Student: What makes this site a hard one to design against?

Tutor: Its chemistry is mixed. The target is the DNA mismatch repair protein MutT from Bacillus, and the site combines helix and loop residues. Several acidic side chains lie close to a few basic ones, with small apolar and aromatic patches between them. A binder has to match charges without burying one beside its like, and still find something greasy to pack against.

Student: Here are the two chains, the second being a 91-residue minibinder.
Target: MGYIEDMRQLVGNRPLILVGAHVIIINEKNELLLQLRSEKNIWCIPGGALECGESLEETAKREIYEETGLITEDLQFFHMFSGTDFFSIYPNGDQVYGVMAVYVCHHFHGSLQVDKQESKDLRFYSFDTLPETLAPQHKLILPLINGLTINKGCPAD
Starting design: MERFTLTIVVLFYDRGGGRVRPKEPLEYLDGPEATIRDITLEEAREIRDRVIREALEVLERNPEIDYVDLYFQVQAEDGRPKREYHPLRRR

Modelled complex:
Amino acid sequence: MGYIEDMRQLVGNRPLILVGAHVIIINEKNELLLQLRSEKNIWCIPGGALECGESLEETAKREIYEETGLITEDLQFFHMFSGTDFFSIYPNGDQVYGVMAVYVCHHFHGSLQVDKQESKDLRFYSFDTLPETLAPQHKLILPLINGLTINKGCPAD
Amino acid sequence: MERFTLTIVVLFYDRGGGRVRPKEPLEYLDGPEATIRDITLEEAREIRDRVIREALEVLERNPEIDYVDLYFQVQAEDGRPKREYHPLRRR
């Protein structure tokens, strides 16, 4: 039983402020991992909502492991995003002001494991060839990192 | 009897979330990751329990280490991954 489900039973469709953690996982080719969601054919940066008792780092590691099978070794905080650009009205009428913590990870273990009940695909993309069907809020943040995270694991380049 | 591959990942961190590597290797790991092939599920459980015990001993002996994350992933011979064990964090 999750925090969000409990709160919706109490408040209905009224706005909630929900905090999530997402991880920009970058491989040795400087490609980022995206997840194709089963229900919507939308590519997303993997991540998910904070649960009671977790730090944002804990949320990030848990959601990445659950959704991709990857084990993040180093999470580097990048940015926190919020405000009206991160407001959503879901099809059922639920209203959310999202607070999105974004981490970058260059060192990870394990192999990609697609859970076909949650995801259709997991794929590394070059920043130059991102899919057109990215989630709208994730489109807002990806251009901001193109010049900042390139060669993050290398001094000078 | 069905055979499996066990992948082990053990990551130690300080209070600031910085990576820490213990001076001594663990029995099954010389770095953060090890793969053990051609074992039974019972052998995987025995190895898991021993790795957890060793990791807790590292925490006890090394006060600069705040916590450890432990992951155990099992893959069957047919290549299907199985997540037999939930990730663990110990302080």

Tutor: One caution: the structures and the binding outcomes here all come from computation, and none has been measured. At the start, the binder's Arg19 and Arg21 are modelled in salt bridges with the target's Glu73, and its Asp69 pairs with the target's Lys61. The binder's Tyr71 packs against the target's Tyr65 and Ile71, while its Arg89 pairs with the target's Glu57 and Glu58.

Student: The first step makes two mutations in strand 3 of the binder, Tyr67→Leu and Tyr71→Glu. How does the pair do?

Tutor: It ranks worse than the starting design, which stays the incumbent. Tyr67 only grazed the target's Glu57, but Tyr71 packed on Tyr65 and Ile71. The variant's modelled pose is too uncertain to read new contacts. An acid is probably a poor replacement for an aromatic ring on that patch, though the two mutations aren't separated.

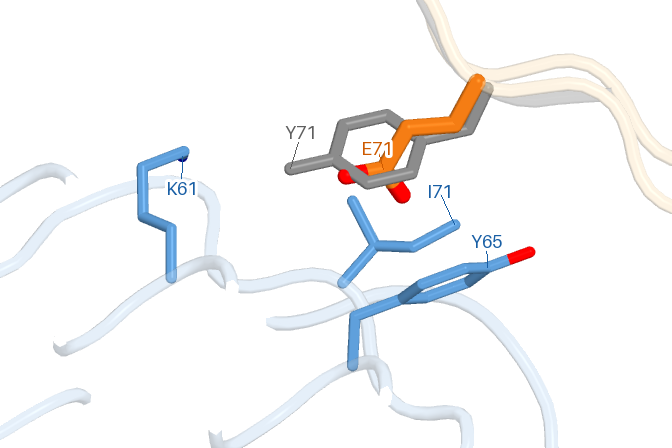
Tyr71→Glu, with the old side chain in gray, the new one in orange and the target's Lys61, Tyr65 and Ile71 in blue; the variant is laid onto the earlier design's pose. In every panel, a dashed line is a polar contact in that particular model; the description keeps to bonds found in a majority of the models.

Student: Next, a single mutation in a binder loop: Arg21→Gly. What happens?

Tutor: This variant is expected to be a weaker binder, so the incumbent is unchanged. Arg21 had a salt bridge with the target's Glu73, and glycine has no side chain to offer anything in its place. Glycine may also leave the loop floppier. The new pose isn't reliable enough to say more.

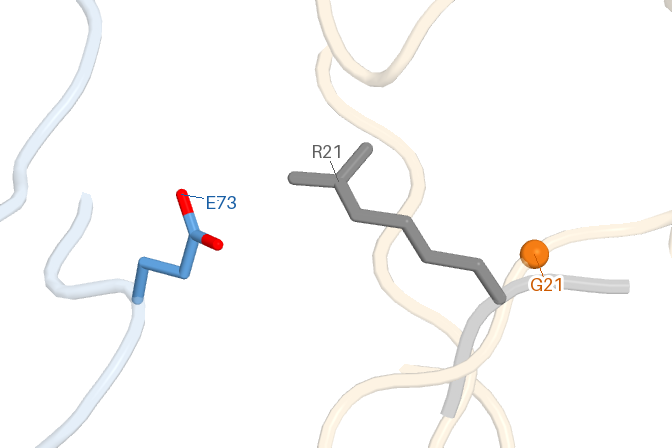
Arg21→Gly, with the target's Glu73.

Student: And Arg19→Tyr, in the same loop?

Tutor: Binding is predicted to be impaired, and the incumbent stays. Arg19 both packed on Glu73 and formed a salt bridge with it. Tyrosine carries no positive charge to answer that acid, which is a likely reason. Its own contacts can't be read with confidence.

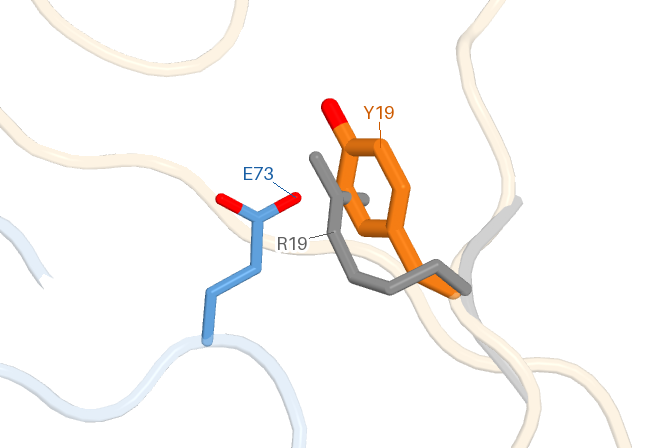
Arg19→Tyr, with the target's Glu73; the variant is laid onto the earlier design's pose.

Student: Now two mutations on different strands: Glu33→Leu in strand 2 and Arg83→Met in strand 4.

Tutor: Together they rank worse, and the incumbent holds. Glu33 had a hydrogen bond to the target's His109, which leucine's apolar side chain can't make. Arg83 had no steady contact in this pose, so its share is unclear. Losing the polar partner for His109 may matter, but the pair can't be split.

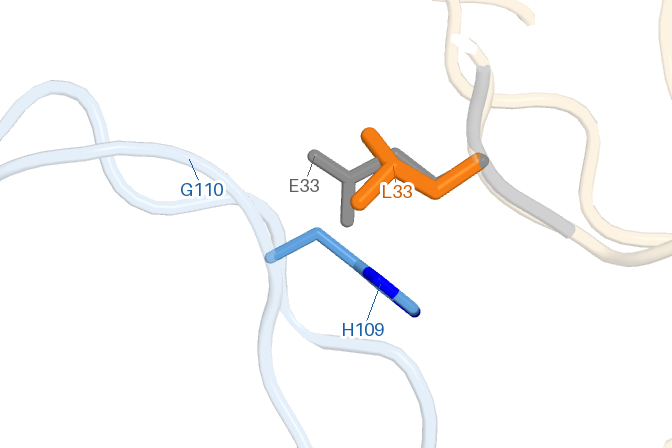
Glu33→Leu, with the target's His109 and Gly110; the variant is laid onto the earlier design's pose.

Student: The next step returns to the loop with Gly17→Asn and Arg21→Glu. An acid at 21 this time?

Tutor: Yes, and the pair is predicted to improve binding, so it becomes the new incumbent. The contacts don't explain why. Glu21 loses the salt bridge with Glu73 and gains no steady contact, while Asn17 merely brushes the target's Glu57. What it does show is that the salt bridge from position 21 isn't essential in the model. Neither mutation can be credited alone.

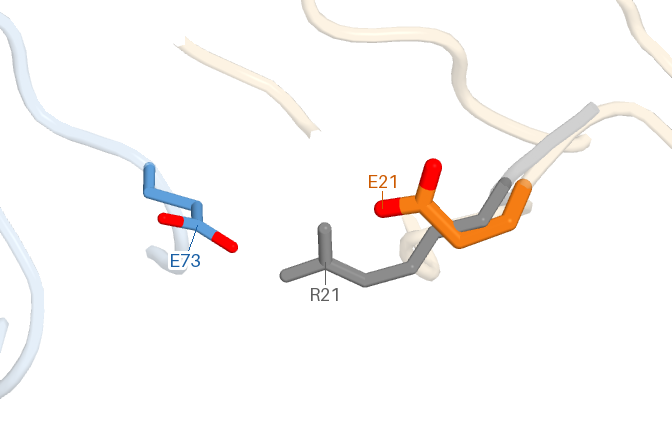
Arg21→Glu, with the target's Glu73.

Student: On that new incumbent come three mutations: Pro32→Asp in a loop, plus Glu46→Arg and Leu56→Glu in helix 1.

Tutor: The trio ranks far better and is carried forward. Pro32 had packed on the target's His109, yet none of the three new side chains has a steady target contact. Instead, the whole pose shifts. Phe72 gains a hydrogen bond from its backbone to the target's Tyr65, and Arg80 gains a salt bridge with Asp115 and a hydrogen bond to Gln117. Val9 loses its packing on His109, and Tyr13 loses its hydrogen bonds to Lys61 and to the backbone of Glu73. The new contacts may account for the gain, but which mutation causes the shift is unknown.

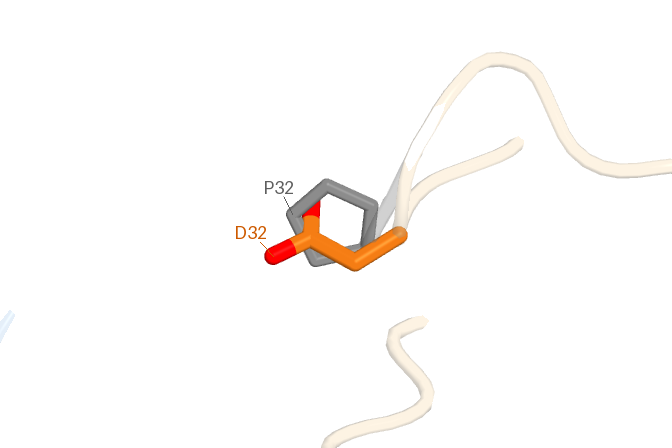
Pro32→Asp, with the old binder laid onto the new pose; no target residue is close enough to be drawn.

Student: What follows from Asp69→Pro in strand 3, with Arg80→Lys and Arg83→Leu in strand 4?

Tutor: This combination is expected to be a much weaker binder; the incumbent remains. Asp69 had its salt bridge with Lys61, and Arg80 its contacts with Asp115 and Gln117. In the shifted pose, Arg83 packs on the target's Tyr65, Glu66 and Gly69, and its side chain hydrogen-bonds to the backbone of Glu66 and Gln113. Proline and leucine remove two charges that had partners, a plausible cause, though the blame can't be divided.

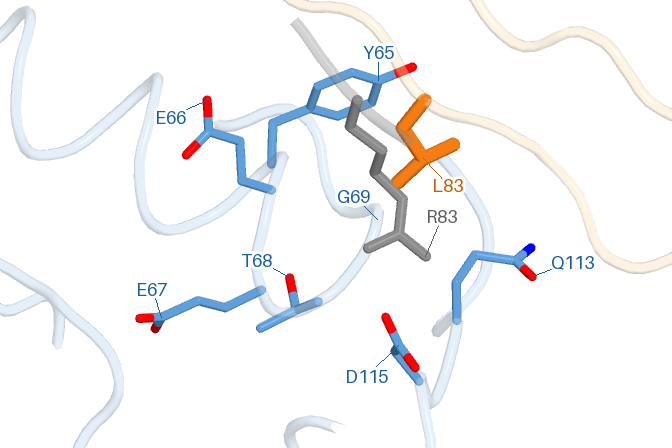
Arg83→Leu, with the target's Tyr65, Glu66, Glu67, Thr68, Gly69, Gln113 and Asp115.

Student: Another strand 4 set: Arg83→Leu again, now with Glu84→Leu and Pro87→Glu.

Tutor: It ranks far worse, and the incumbent is kept. Arg83 loses the same polar role. Glu84 had only grazed Tyr65, but Pro87 packed on the target's Glu58, where a new glutamate would bring like charge to like. That repulsion could contribute; the step doesn't isolate it.

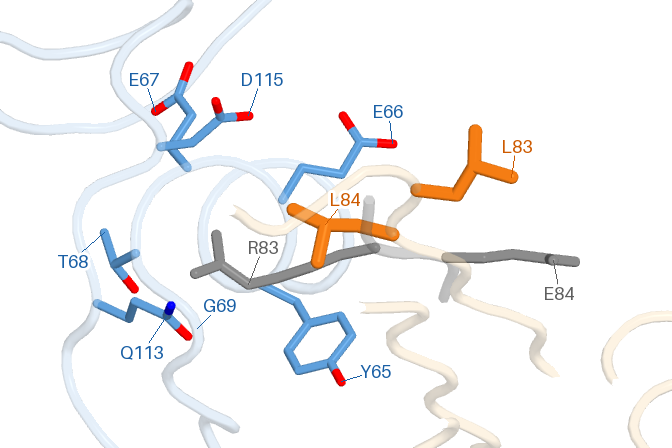
Arg83→Leu and Glu84→Leu, with the target's Tyr65, Glu66, Glu67, Thr68, Gly69, Gln113 and Asp115; the variant is laid onto the earlier design's pose.

Student: Then one mutation alone in that strand, Pro81→Leu?

Tutor: Here the prediction is for improved binding, and Leu81 joins the incumbent. Both proline and leucine pack on the target's Gln113 and Asp115, so the contact list at 81 hardly changes. Nearby, Arg80 even loses its contacts with Asp115 and Gln117. Perhaps leucine simply suits a strand better, since proline lacks the backbone hydrogen that strand pairing uses.

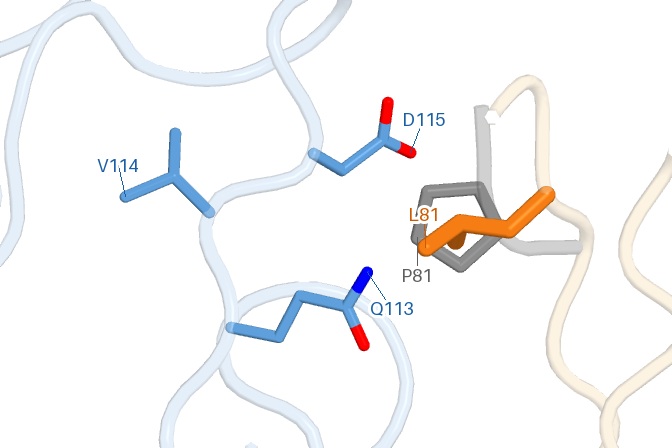
Pro81→Leu, with the target's Gln113, Val114 and Asp115.

Student: Next come Arg19→Gly in the loop, Asp69→Tyr in strand 3 and Tyr85→His in strand 4.

Tutor: Binding is predicted to be badly impaired, so the incumbent stands. Arg19 was paired with Glu73 and Asp69 with Lys61; neither replacement keeps the charge. Tyr85 had packed on the target's Glu58, Lys61 and Arg62. Losing two charge pairs at once is a reasonable suspect, but the three effects are tangled.

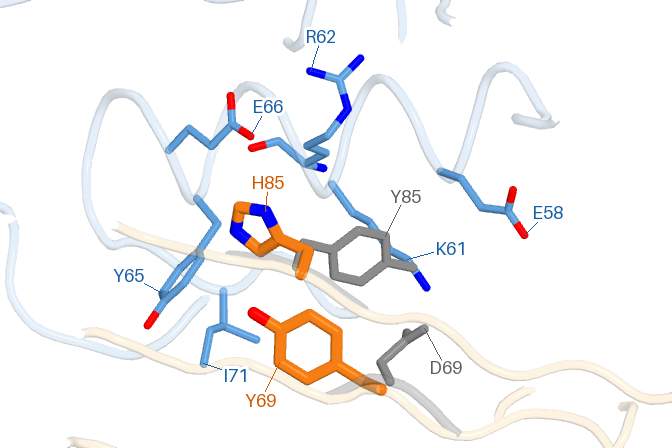
Tyr85→His and Asp69→Tyr, with the target's Glu58, Lys61, Arg62, Tyr65, Glu66 and Ile71; the variant is laid onto the earlier design's pose.

Student: How about Phe72→Ile, Tyr85→Leu and Arg89→Tyr?

Tutor: That set ranks far worse too, leaving the incumbent in place. Phe72 bonds to Tyr65 through its backbone, which isoleucine also has, so that contact gives no clear reason. Arg89 packs on Glu58 and pairs with it, despite sitting near the like-charged Lys61. Tyrosine would give up that charge pairing, and leucine at 85 would give up an aromatic ring. Either might hurt.

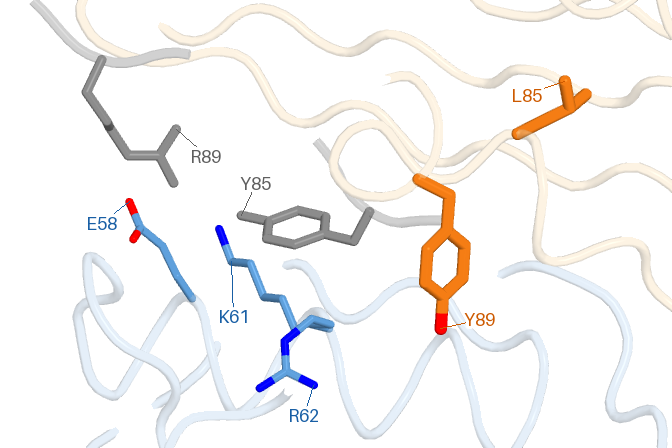
Tyr85→Leu and Arg89→Tyr, with the target's Glu58, Lys61 and Arg62; the variant is laid onto the earlier design's pose.

Student: Two arginines now: Gln75→Arg in strand 3 and Glu84→Arg in strand 4.

Tutor: They are expected to make a much weaker binder, and the incumbent doesn't change. The old contacts were slight: Gln75 grazed Gln113, and Glu84 grazed Tyr65. So the contacts don't explain so large a drop. Arginine's greater bulk might be hard to fit at 75, but that is only a guess.

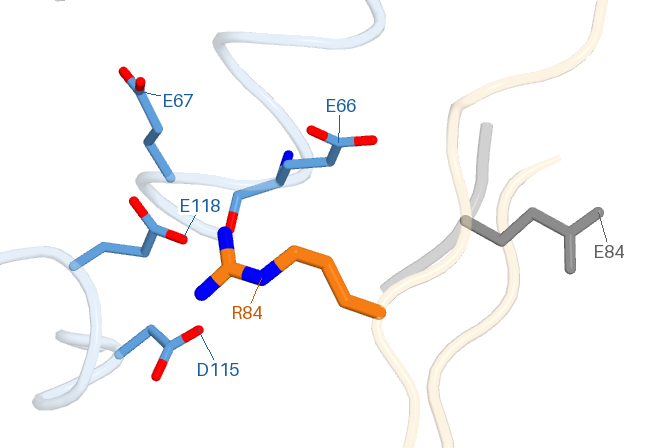
Glu84→Arg, with the target's Glu66, Glu67, Asp115 and Glu118; the variant is laid onto the earlier design's pose.

Student: Arg83 keeps coming up in groups. What does Arg83→Phe do by itself?

Tutor: It ranks worse, so arginine stays in the incumbent. This case is informative because phenylalanine still packs on Tyr65, Glu66 and Gly69, and Gln73 of the binder even gains a hydrogen bond to Gln113. What disappears is the side chain's hydrogen bonding to the backbone of Glu66 and Gln113, which an apolar ring can't supply. That loss probably outweighs the rest.

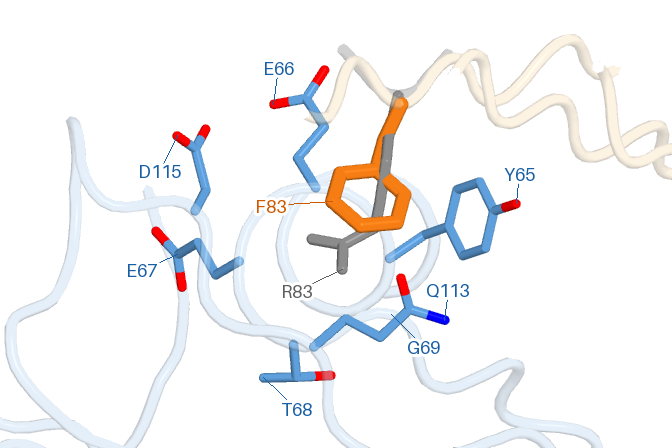
Arg83→Phe, with the target's Tyr65, Glu66, Glu67, Thr68, Gly69, Gln113 and Asp115.

Student: And a reversed charge there, Arg83→Glu?

Tutor: Much weaker binding is predicted, and the incumbent is untouched. The pose can't be trusted in detail, but glutamate puts a negative charge where arginine had packed on the target's Glu66. Repulsion is the likely inference.

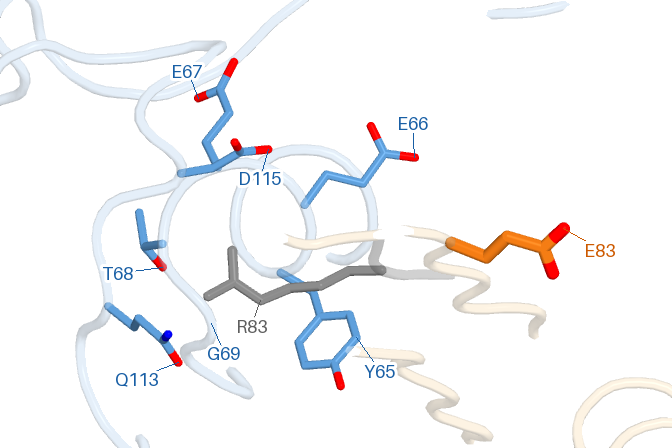
Arg83→Glu, with the target's Tyr65, Glu66, Glu67, Thr68, Gly69, Gln113 and Asp115; the variant is laid onto the earlier design's pose.

Student: The next step puts Arg83→Tyr together with Tyr13→Glu in strand 1 and Tyr67→Asn in strand 3.

Tutor: The three together rank far worse; the incumbent survives. Tyr83 keeps the packing on Tyr65, Glu66 and Gly69 but not the hydrogen bonds to the backbone. Tyr13 had hydrogen-bonded to Glu73, and Glu13 has no steady contact. Leu11 also loses its packing on Glu73. An acid facing an acid may be part of the trouble, while Tyr67 had only grazed Lys61.

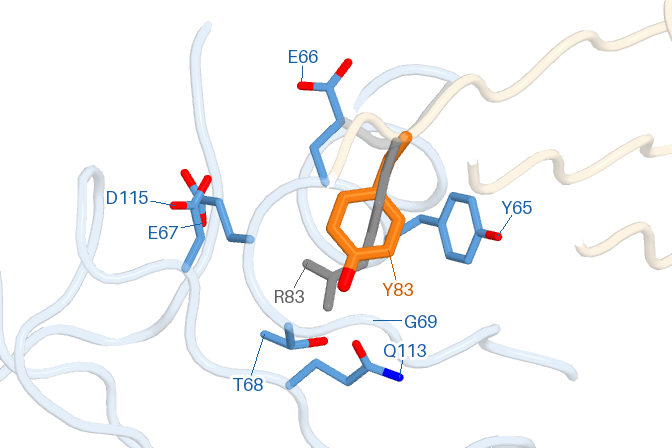
Arg83→Tyr, with the target's Tyr65, Glu66, Glu67, Thr68, Gly69, Gln113 and Asp115.

Student: Can we see Arg83→Leu without companions?

Tutor: Alone, it is predicted to impair binding, though less drastically than the groups that contained it. The incumbent keeps Arg83. Leucine still packs on Tyr65 and Glu66, but loses contact with Gly69 and both hydrogen bonds to the backbone. As with phenylalanine, apolar contact doesn't seem to make up for the lost polar ones.

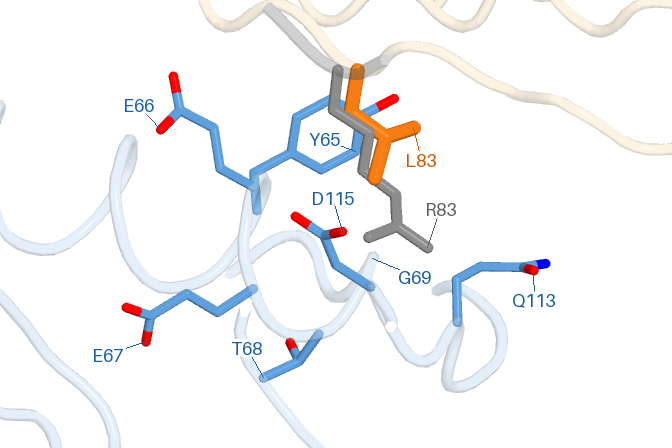
Arg83→Leu, with the target's Tyr65, Glu66, Glu67, Thr68, Gly69, Gln113 and Asp115.

Student: And Gln75→Phe on its own, in strand 3?

Tutor: It ranks far worse, and the incumbent stays as it was. Gln75 had barely reached Gln113, yet with phenylalanine the pose shifts. Tyr13 loses its hydrogen bond to Glu73, Phe72 its backbone hydrogen bond to Tyr65, and Leu81 its packing on Gln113. The larger side chain may not fit there, so a residue with little contact of its own can still matter.

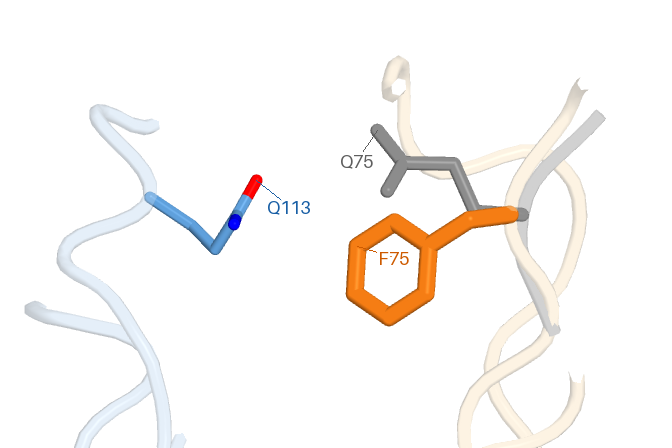
Gln75→Phe, with the target's Gln113; the old binder is laid onto the new pose.

Student: Which design comes out on top overall?

Tutor: The incumbent from the Pro81→Leu step, which also carries Asn17, Glu21, Asp32, Arg46 and Glu56. It ranks far better than the starting design, and its modelled interface is confident.
Final design: MERFTLTIVVLFYDRGNGRVEPKEPLEYLDGDEATIRDITLEEARRIRDRVIREAEEVLERNPEIDYVDLYFQVQAEDGRLKREYHPLRRR

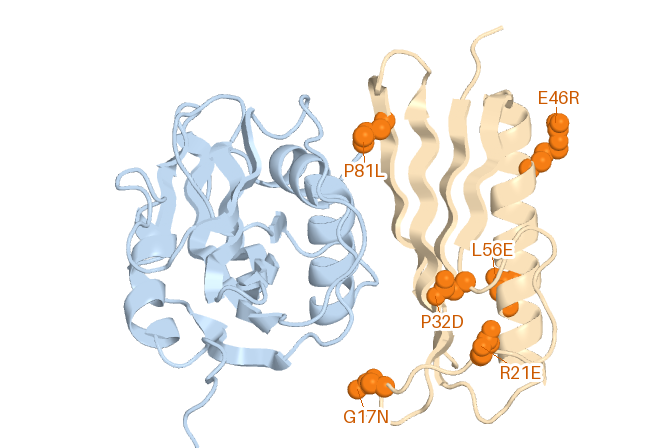
The whole final complex, with the target in pale blue, the binder in pale orange and the side chains that differ from the start as orange spheres.

Student: So what does this target want from a binder?

Tutor: The predictions favor arginine at 83 most clearly. Its side chain packs and also hydrogen-bonds to the target's backbone; leucine and phenylalanine alone rank worse, and glutamate far worse. They favor arginine at 19 to meet Glu73, and leucine over proline at 81, beside Gln113 and Asp115. Position 75 appears to want its modest, polar glutamine.

Other lessons rest on grouped mutations, so hold them loosely. An acid at 69 to pair with Lys61, aromatic rings at 71 and 85, tyrosine at 13, proline at 87 and arginine at 89 near Glu58 all look worth keeping. Avoid adding acids beside Glu58, Glu66 or Glu73 where the binder makes close contact, and avoid trading a paired charge for a greasy side chain. Position 21 is the useful exception: glycine ranks worse there, but glutamate, alongside Asn17, is part of a better design. Finally, the largest gain comes with three mutations that don't touch the target, so how the binder sits can matter as much as any single contact.